# Mutating a minibinder against Major exported protein

The target is Major exported protein, with this sequence: MILVWIEGVMGDCQISGFKDYFTAESFGFGVERELADSAKGGTADVNIGIGELQECTISKSMDTASAYLARKAISGSSCREADIKFVEAITTPGNDRKNVVYLAFKLDNVFVKSWSMSGDADDRPSEDVALWYNKIAFIYFPTVNGYDFLAGHDCRWDQVQSKPWTDATLPKKAEMHPAG

The starting design is a 67-residue minibinder: SSPAEKAIGMFQFIEPELTEEQAREIFESFVEEKGVSEEEAYKDIPGMIKKLYEMMEEYEEKAAAAS

Computed backbone of the complex, before any changes:
């Protein structure tokens, strides 16, 4: 499952450890590369331009977060930060059920670029959210046995300064929360 | 941009040492493993990141064996 927290956006998640989060059906980010103009300069210098981070995208069903997201999109006011956590349910050898955060994203200086809603006759409306941000980081915790998680692999970037976001606050180990 | 081009860009952003050929190999291997379209495979961000680090380890092992 994908759990999202955005400063000032009050979700209704009831899972222990995730107060004010909302559930997302999908999360995406990407990098696009454009051809560098240096190839036009008459010197045979193949200089592939650096990739540009794209907006983050979220799909979700309507919930209590929807009105907050819509207001942020209308006002254009920033959110200080956002957390996107990929969570899976596990059972430890001791028969304890845990919710483990095995992949965590952090965004800094976040803007709701767009919020849109589409009707569905079957259930709650579906919504698409696009986020702009100044900084992005993530940490991924691998596991070999499904319940012991290893040291994380991280990526940290500041788009404004075009350098690593070295002081991003990321989990130091795979967070584990009671699953009930 | 196609899902493959986006995935290549994402992998090279995460791991700048990857060649375009290596990044493409990672995505193609992931798509084959999932058995879905490239568009559907690209939606699985955790799966792609997992595949990236698995294949990075494999490339490092091959480089060490060749030295």
């Amino acid at each position: 499952m994908i759990l999202v927290w955005i400063e000032g956006v009050m979700g209704d998640c009831q899972i222990s450890g995730f107060k004010d989060y909302f559930t997302a059906e999908s999360f995406g980010f990407g990098v696009e590369r454009e051809l560098a103009d240096s190839a036009k300069g008459g010197t045979a210098d193949v200089n592939i331009g650096i990739g540009e981070l794209q907006e983050c995208t979220i799909s979700k069903s309507m919930d209590t977060a929807s009105a907050y997201l819509a207001r942020k999109a209308i006002s254009g006011s920033s959110c200080r930060e956002a957390d996107i956590k990929f969570v899976e349910a596990i059972t430890t050898p001791g028969n304890d059920r845990k919710n483990v955060v095995y992949l965590a994203f952090k965004l800094d200086n976040v803007f709701v670029k767009s919020w849109s809603m589409s009707g569905d006759a079957d259930d709650r409306p579906s919504e698409d959210v696009a986020l702009w941000y100044n900084k992005i980081a993530f940490i991924y915790f691998p596991t070999v046995n499904g319940y012991d998680f290893l040291a994380g692999h991280d990526c940290r970037w500041d788009q404004v300064q075009s350098k690593p976001w070295t002081d991003a606050t990321l989990p130091k180990k795979a967070e584990m929360h009671p699953a009930g | 941009s196609s899902p493959a081009e986006k995935a290549i860009g994402m992998f090279q952003f995460i791991e700048p040492e990857l060649t375009e050929e290596q990044a493409r190999e990672i995505f193609e291997s992931f798509v084959e493993e999932k058995g879905v379209s490239e568009e559907e495979a690209y939606k699985d961000i955790p799966g792609m990141i997992k595949k990236l680090y698995e294949m990075m380890e494999e490339y490092e092992e091959k480089a060490a064996a060749a030295s």

Nothing here is measured in the lab: all structures and binding effects are computed predictions.

1. What does Phe13Leu do in the binder's first helix? Predicted affinity falls steeply, and the starting design remains the working design. Phe13 sits against the target's Val31, Leu53, Cys155 and Trp157, a hydrophobic patch where loop and strand residues meet. With leucine, the binder can no longer be placed reliably on the target. Leucine is also hydrophobic, but it is smaller and has no flat aromatic face, so it probably cannot fill the same space.

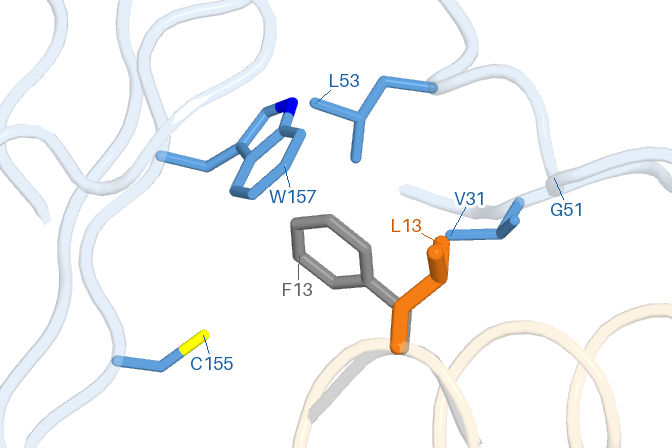
Phe13Leu overlaid on the earlier design's pose, with the old side chain in gray, the new one in orange and the target's Val31, Gly51, Leu53, Cys155 and Trp157 in blue. These views use one predicted model apiece and draw its polar contacts as dashes; the text goes by what most predictions agree on, which may be fewer bonds.

2. How does Met10Val fare, one turn earlier in that helix? Predicted affinity is essentially unchanged, and the mutation is not kept. Methionine rests on the target's Phe29. The shorter, branched valine keeps that contact and also meets Gly30 and Val31 in the same loop. The wider reach brings no clear gain, which suggests that either nonpolar side chain covers this spot adequately.

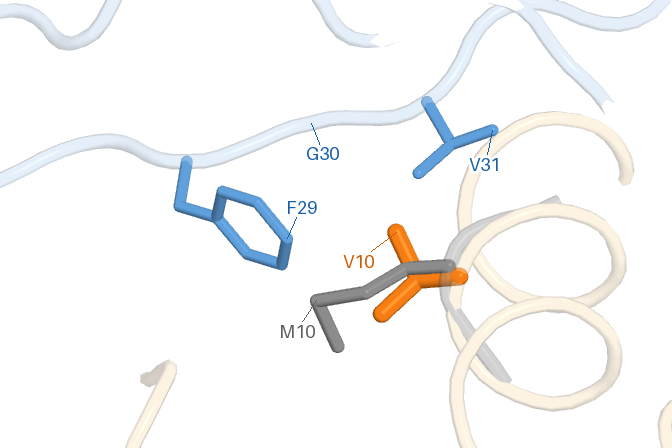
Met10Val beside the target's Phe29, Gly30 and Val31.

3. What happens with Phe13Val/Lys50Ile, which changes helices 1 and 4 together? This mutant comes out far behind in the prediction and is dropped. It has no dependable binding pose. Valine is even smaller than leucine as a substitute for the ring that meets the target's Val31, Leu53, Cys155 and Trp157, while isoleucine replaces a long, charged side chain that lies against the target's Tyr140. The first mutant makes position 13 a suspect, but either mutation could contribute.

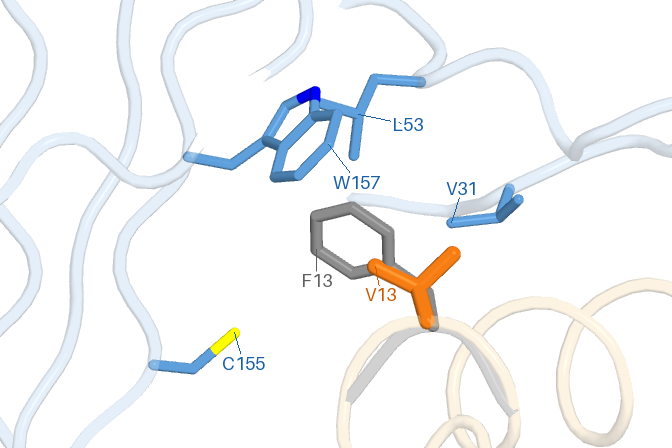
Phe13Val overlaid on the earlier design's pose, near the target's Val31, Leu53, Cys155 and Trp157.

4. What is the effect of Gln12Met/Lys50Arg? The pair is predicted to improve binding, and this mutant becomes the working design. In helix 1, Gln12 hydrogen-bonds to the target's Arg33, whereas methionine only grazes that residue. In helix 4, arginine lies against the target's Tyr140, as lysine did. Its flat, charged end is well suited to an aromatic neighbor, and methionine tends to favor a helix, but the contacts do not explain the gain or show which mutation supplies it.

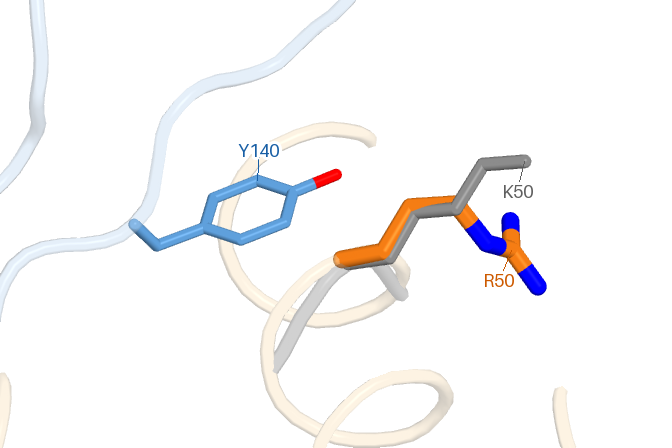
Lys50Arg next to the target's Tyr140.

5. Where does Met10Gly/Glu20Asn leave the binder? Predicted affinity falls, so neither mutation is carried forward. Glycine gives up methionine's contact with the target's Phe29 and only brushes Val31. Position 20, in helix 2, makes no lasting contact with the target as either glutamate or asparagine. Lost nonpolar contact at position 10 is a plausible cause, though both new residues also favor helices less than the ones they replace.

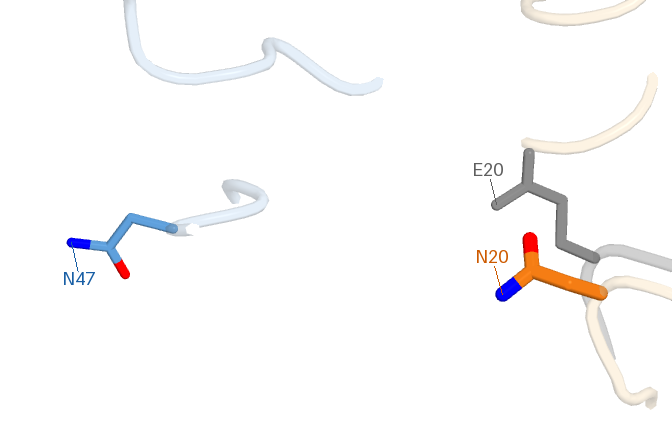
Glu20Asn, shown with the target's Asn47.

6. How does the binder respond to Ile14Leu/Ile49Val? The mutant is far inferior by the score and is set aside. In the working design, Ile14 of helix 1 meets the target's Phe138 and Cys155, and Ile49 of helix 4 meets Leu103, Phe138 and Tyr140. Leucine moves a branch point and valine removes a single carbon, yet the modelled complex becomes unreliable. The fit around the target's Phe138 may depend on exact shape, although the pair cannot tell us which isoleucine matters more.

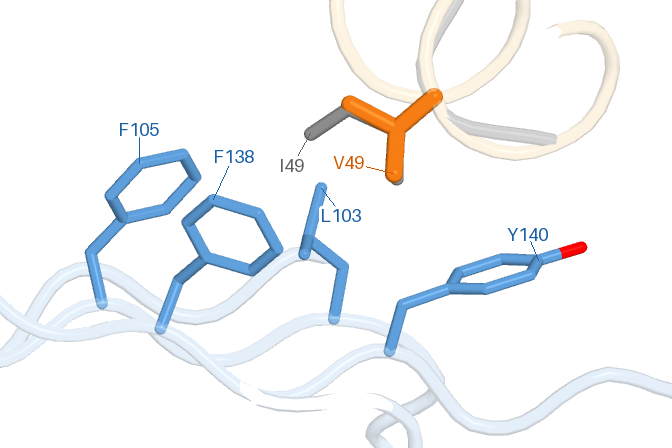
Ile49Val overlaid on the earlier design's pose, among the target's Leu103, Phe105, Phe138 and Tyr140.

7. What comes of Tyr53Phe in helix 4? The prediction is about level with the working design, which stays as it is. Both rings lie against the target's His153, so the tyrosine hydroxyl appears dispensable. Elsewhere, the binder's Glu5 and Ile8 pick up contacts with the target's Leu35, and its Met12 settles against the target's Arg33. These additions bring no clear predicted benefit.

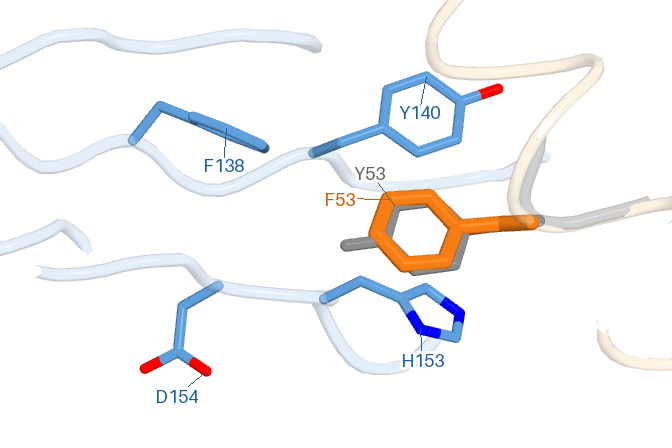
Tyr53Phe with the target's Phe138, Tyr140, His153 and Asp154.

8. Does Lys6Gln, early in helix 1, make a difference? Predicted binding hardly moves, and the working design keeps its lysine. Both side chains make only glancing contact with the target's Val31 and Glu32. A lysine near a glutamate might look like a useful charge pair, but losing the charge has little effect, as would be expected at the fringe of an interface.

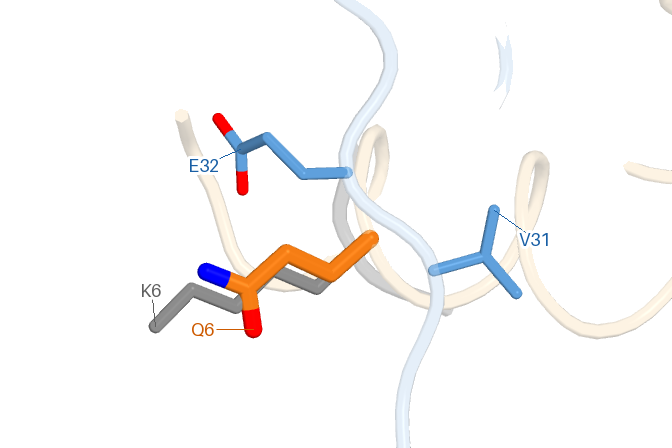
Lys6Gln near the target's Val31 and Glu32.

9. What does Arg50Ile do in helix 4? It is predicted to impair binding severely and is discarded. Arginine lies against the target's Tyr140, whereas the isoleucine mutant finds no convincing position on the target. Lysine and arginine both offer a long, flexible chain with a positive tip, and the short, branched isoleucine may lack the reach, the charge or both. This also means that the third mutant's result cannot be blamed on Phe13Val alone.

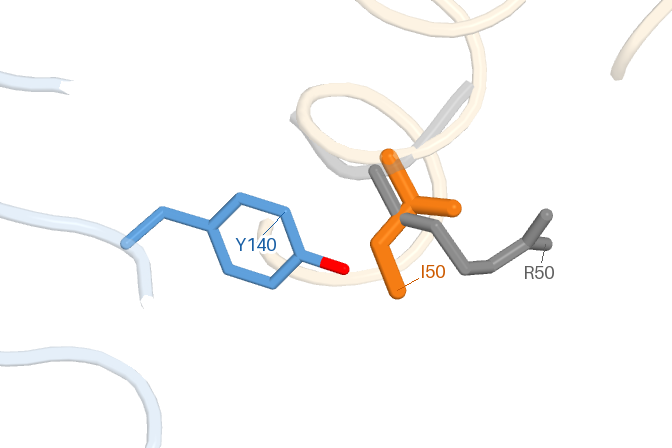
Arg50Ile beside the target's Tyr140.

10. How does Ile45Leu play out, earlier in helix 4? Predicted affinity rises, and the mutation joins Gln12Met and Lys50Arg in the working design. Isoleucine makes only light contact with the target's Phe27, Phe29 and Phe105, while leucine nestles against each of them. The two side chains are the same size, but leucine branches one carbon farther from the backbone, which probably puts its bulk within better reach of the rings. As this is the only change, the gain can be assigned to it.

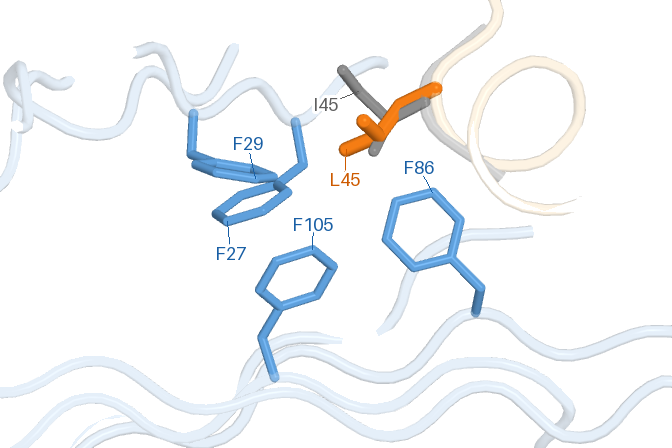
Ile45Leu among the target's Phe27, Phe29, Phe86 and Phe105.

11. What about Met10Val/Ile14Glu, both in helix 1? The mutant trails the working design by a wide margin in the prediction and is not kept. Met10 normally touches the target's Phe29, and Ile14 its Phe138 and Cys155, but here no trustworthy pose emerges. Met10Val alone made little difference in the starting design, so suspicion falls mainly on the glutamate. Burying a negative charge against nonpolar side chains is usually costly.

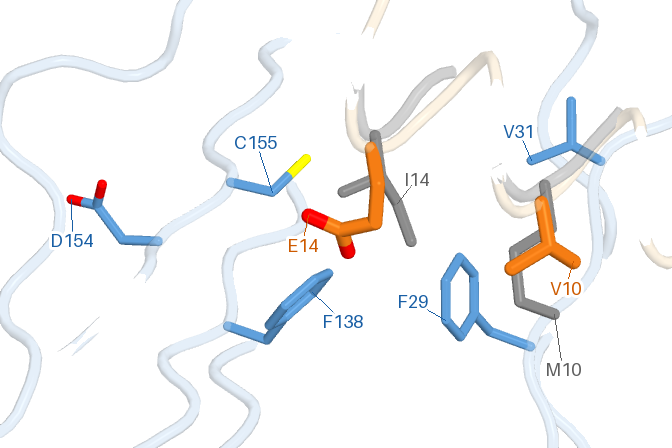
Met10Val/Ile14Glu overlaid on the earlier design's pose, with the target's Phe29, Val31, Phe138, Asp154 and Cys155.

12. What follows from Met10Glu/Pro46Met? Predicted affinity drops sharply, and the working design is unchanged. The binder's placement becomes too uncertain to read new contacts. Glutamate would bring a charge to the target's Phe29, while methionine would put a long, flexible chain where the compact Pro46 of helix 4 fits against the target's Phe86, Tyr102 and Leu103. Either could be disruptive, and this mutant does not separate them.

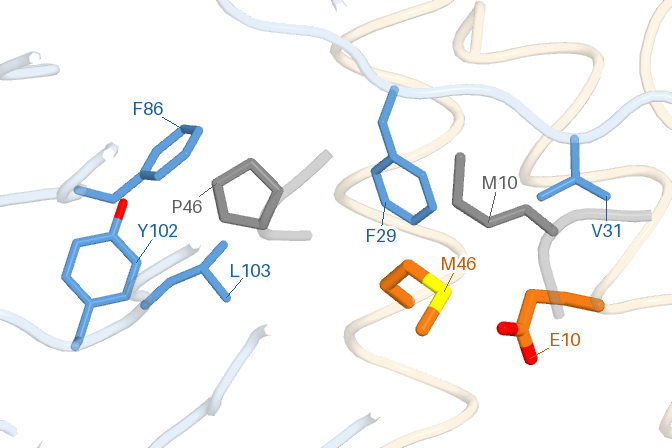
Met10Glu/Pro46Met overlaid on the earlier design's pose, with the target's Phe29, Val31, Phe86, Tyr102 and Leu103.

13. How does Thr19Ser/Arg50Lys compare? The score shows no real difference, so Thr19 and Arg50 stay. Position 19 is in a binder loop and has no persistent target contact with either side chain. Lysine at position 50 rests on the target's Tyr140 just as arginine does, so the two seem largely interchangeable. That hints that Gln12Met contributed to the fourth mutant's gain, though it is never tested alone.

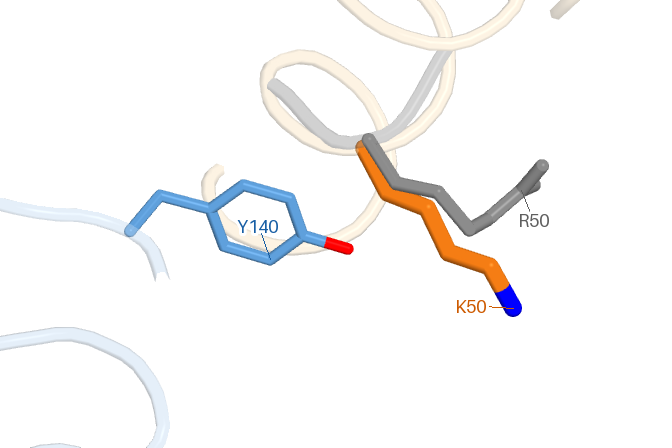
Arg50Lys next to the target's Tyr140.

14. What does Leu45Tyr/Ile49Trp do to helix 4? A large loss of binding is predicted, and both mutations are left behind. Leu45 fits against the target's Phe27, Phe29 and Phe105, and Ile49 against its Leu103, Phe138 and Tyr140. With aromatic rings at both positions, the binder has no credible docked arrangement. These target surfaces are rich in aromatics, but the bigger side chains probably overcrowd them at one position or both.

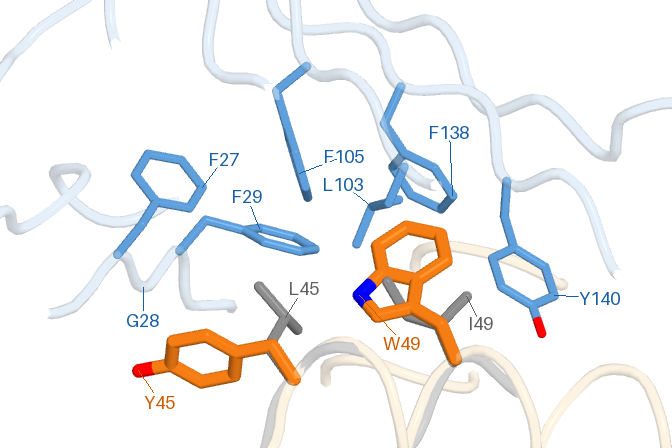
Leu45Tyr/Ile49Trp overlaid on the earlier design's pose, with the target's Phe27, Phe29, Leu103, Phe105, Phe138 and Tyr140.

15. What is the result of Pro46Ala? It comes out well behind in the prediction, by a large margin, and proline stays. Proline's ring sits against the target's Phe86, Tyr102 and Leu103, and the alanine mutant cannot be positioned with any certainty. Alanine is usually the better helix former, but proline may offer both a snug shape and a backbone constraint that sets up this part of helix 4. Methionine, tried earlier alongside Met10Glu, would not reproduce those features either.

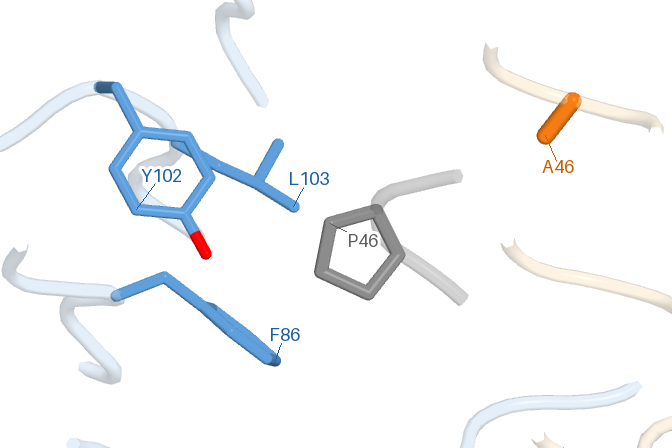
Pro46Ala overlaid on the earlier design's pose, near the target's Phe86, Tyr102 and Leu103.

The best design overall is the tenth mutant, which carries Gln12Met/Ile45Leu/Lys50Arg. It comes out far ahead of the starting design in the prediction, and its interface is modelled with confidence. Its sequence is: SSPAEKAIGMFMFIEPELTEEQAREIFESFVEEKGVSEEEAYKDLPGMIRKLYEMMEEYEEKAAAAS

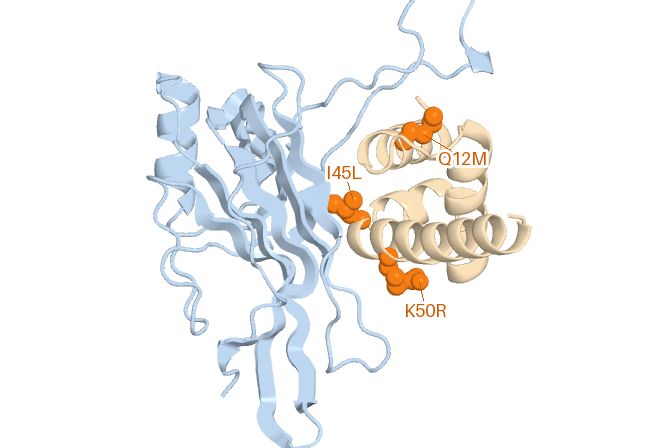
The whole final complex, with the target in pale blue, the binder in pale orange and the side chains that differ from the start as orange spheres.

For this target, the predictions favor a closely fitted, mostly hydrophobic face built from binder helices 1 and 4. In helix 1, they favor phenylalanine at position 13, against the target's Val31, Leu53, Cys155 and Trp157, and a nonpolar side chain such as methionine or valine at position 10, against Phe29. In helix 4, they favor leucine at 45 for the target's Phe27, Phe29 and Phe105, and proline at 46 for Phe86, Tyr102 and Leu103. Isoleucines at binder positions 14 and 49, both touching the target's Phe138, look worth keeping, although each is changed only in double mutants.

Around that core, the predictions favor arginine or lysine at binder position 50 beside the target's Tyr140, and accept either tyrosine or phenylalanine at 53 beside His153. The binder's Met12 lies against the target's Arg33 in the final model, with its own contribution unresolved, while binder positions 6 and 19 appear tolerant of mild changes. The clearest things to avoid are a smaller aliphatic side chain at 13, alanine at 46 and isoleucine at 50. With less certainty, since the mutations come in pairs, the predictions also argue against glycine at 10, negative charge at 10 or 14, and bulky aromatics at 45 and 49.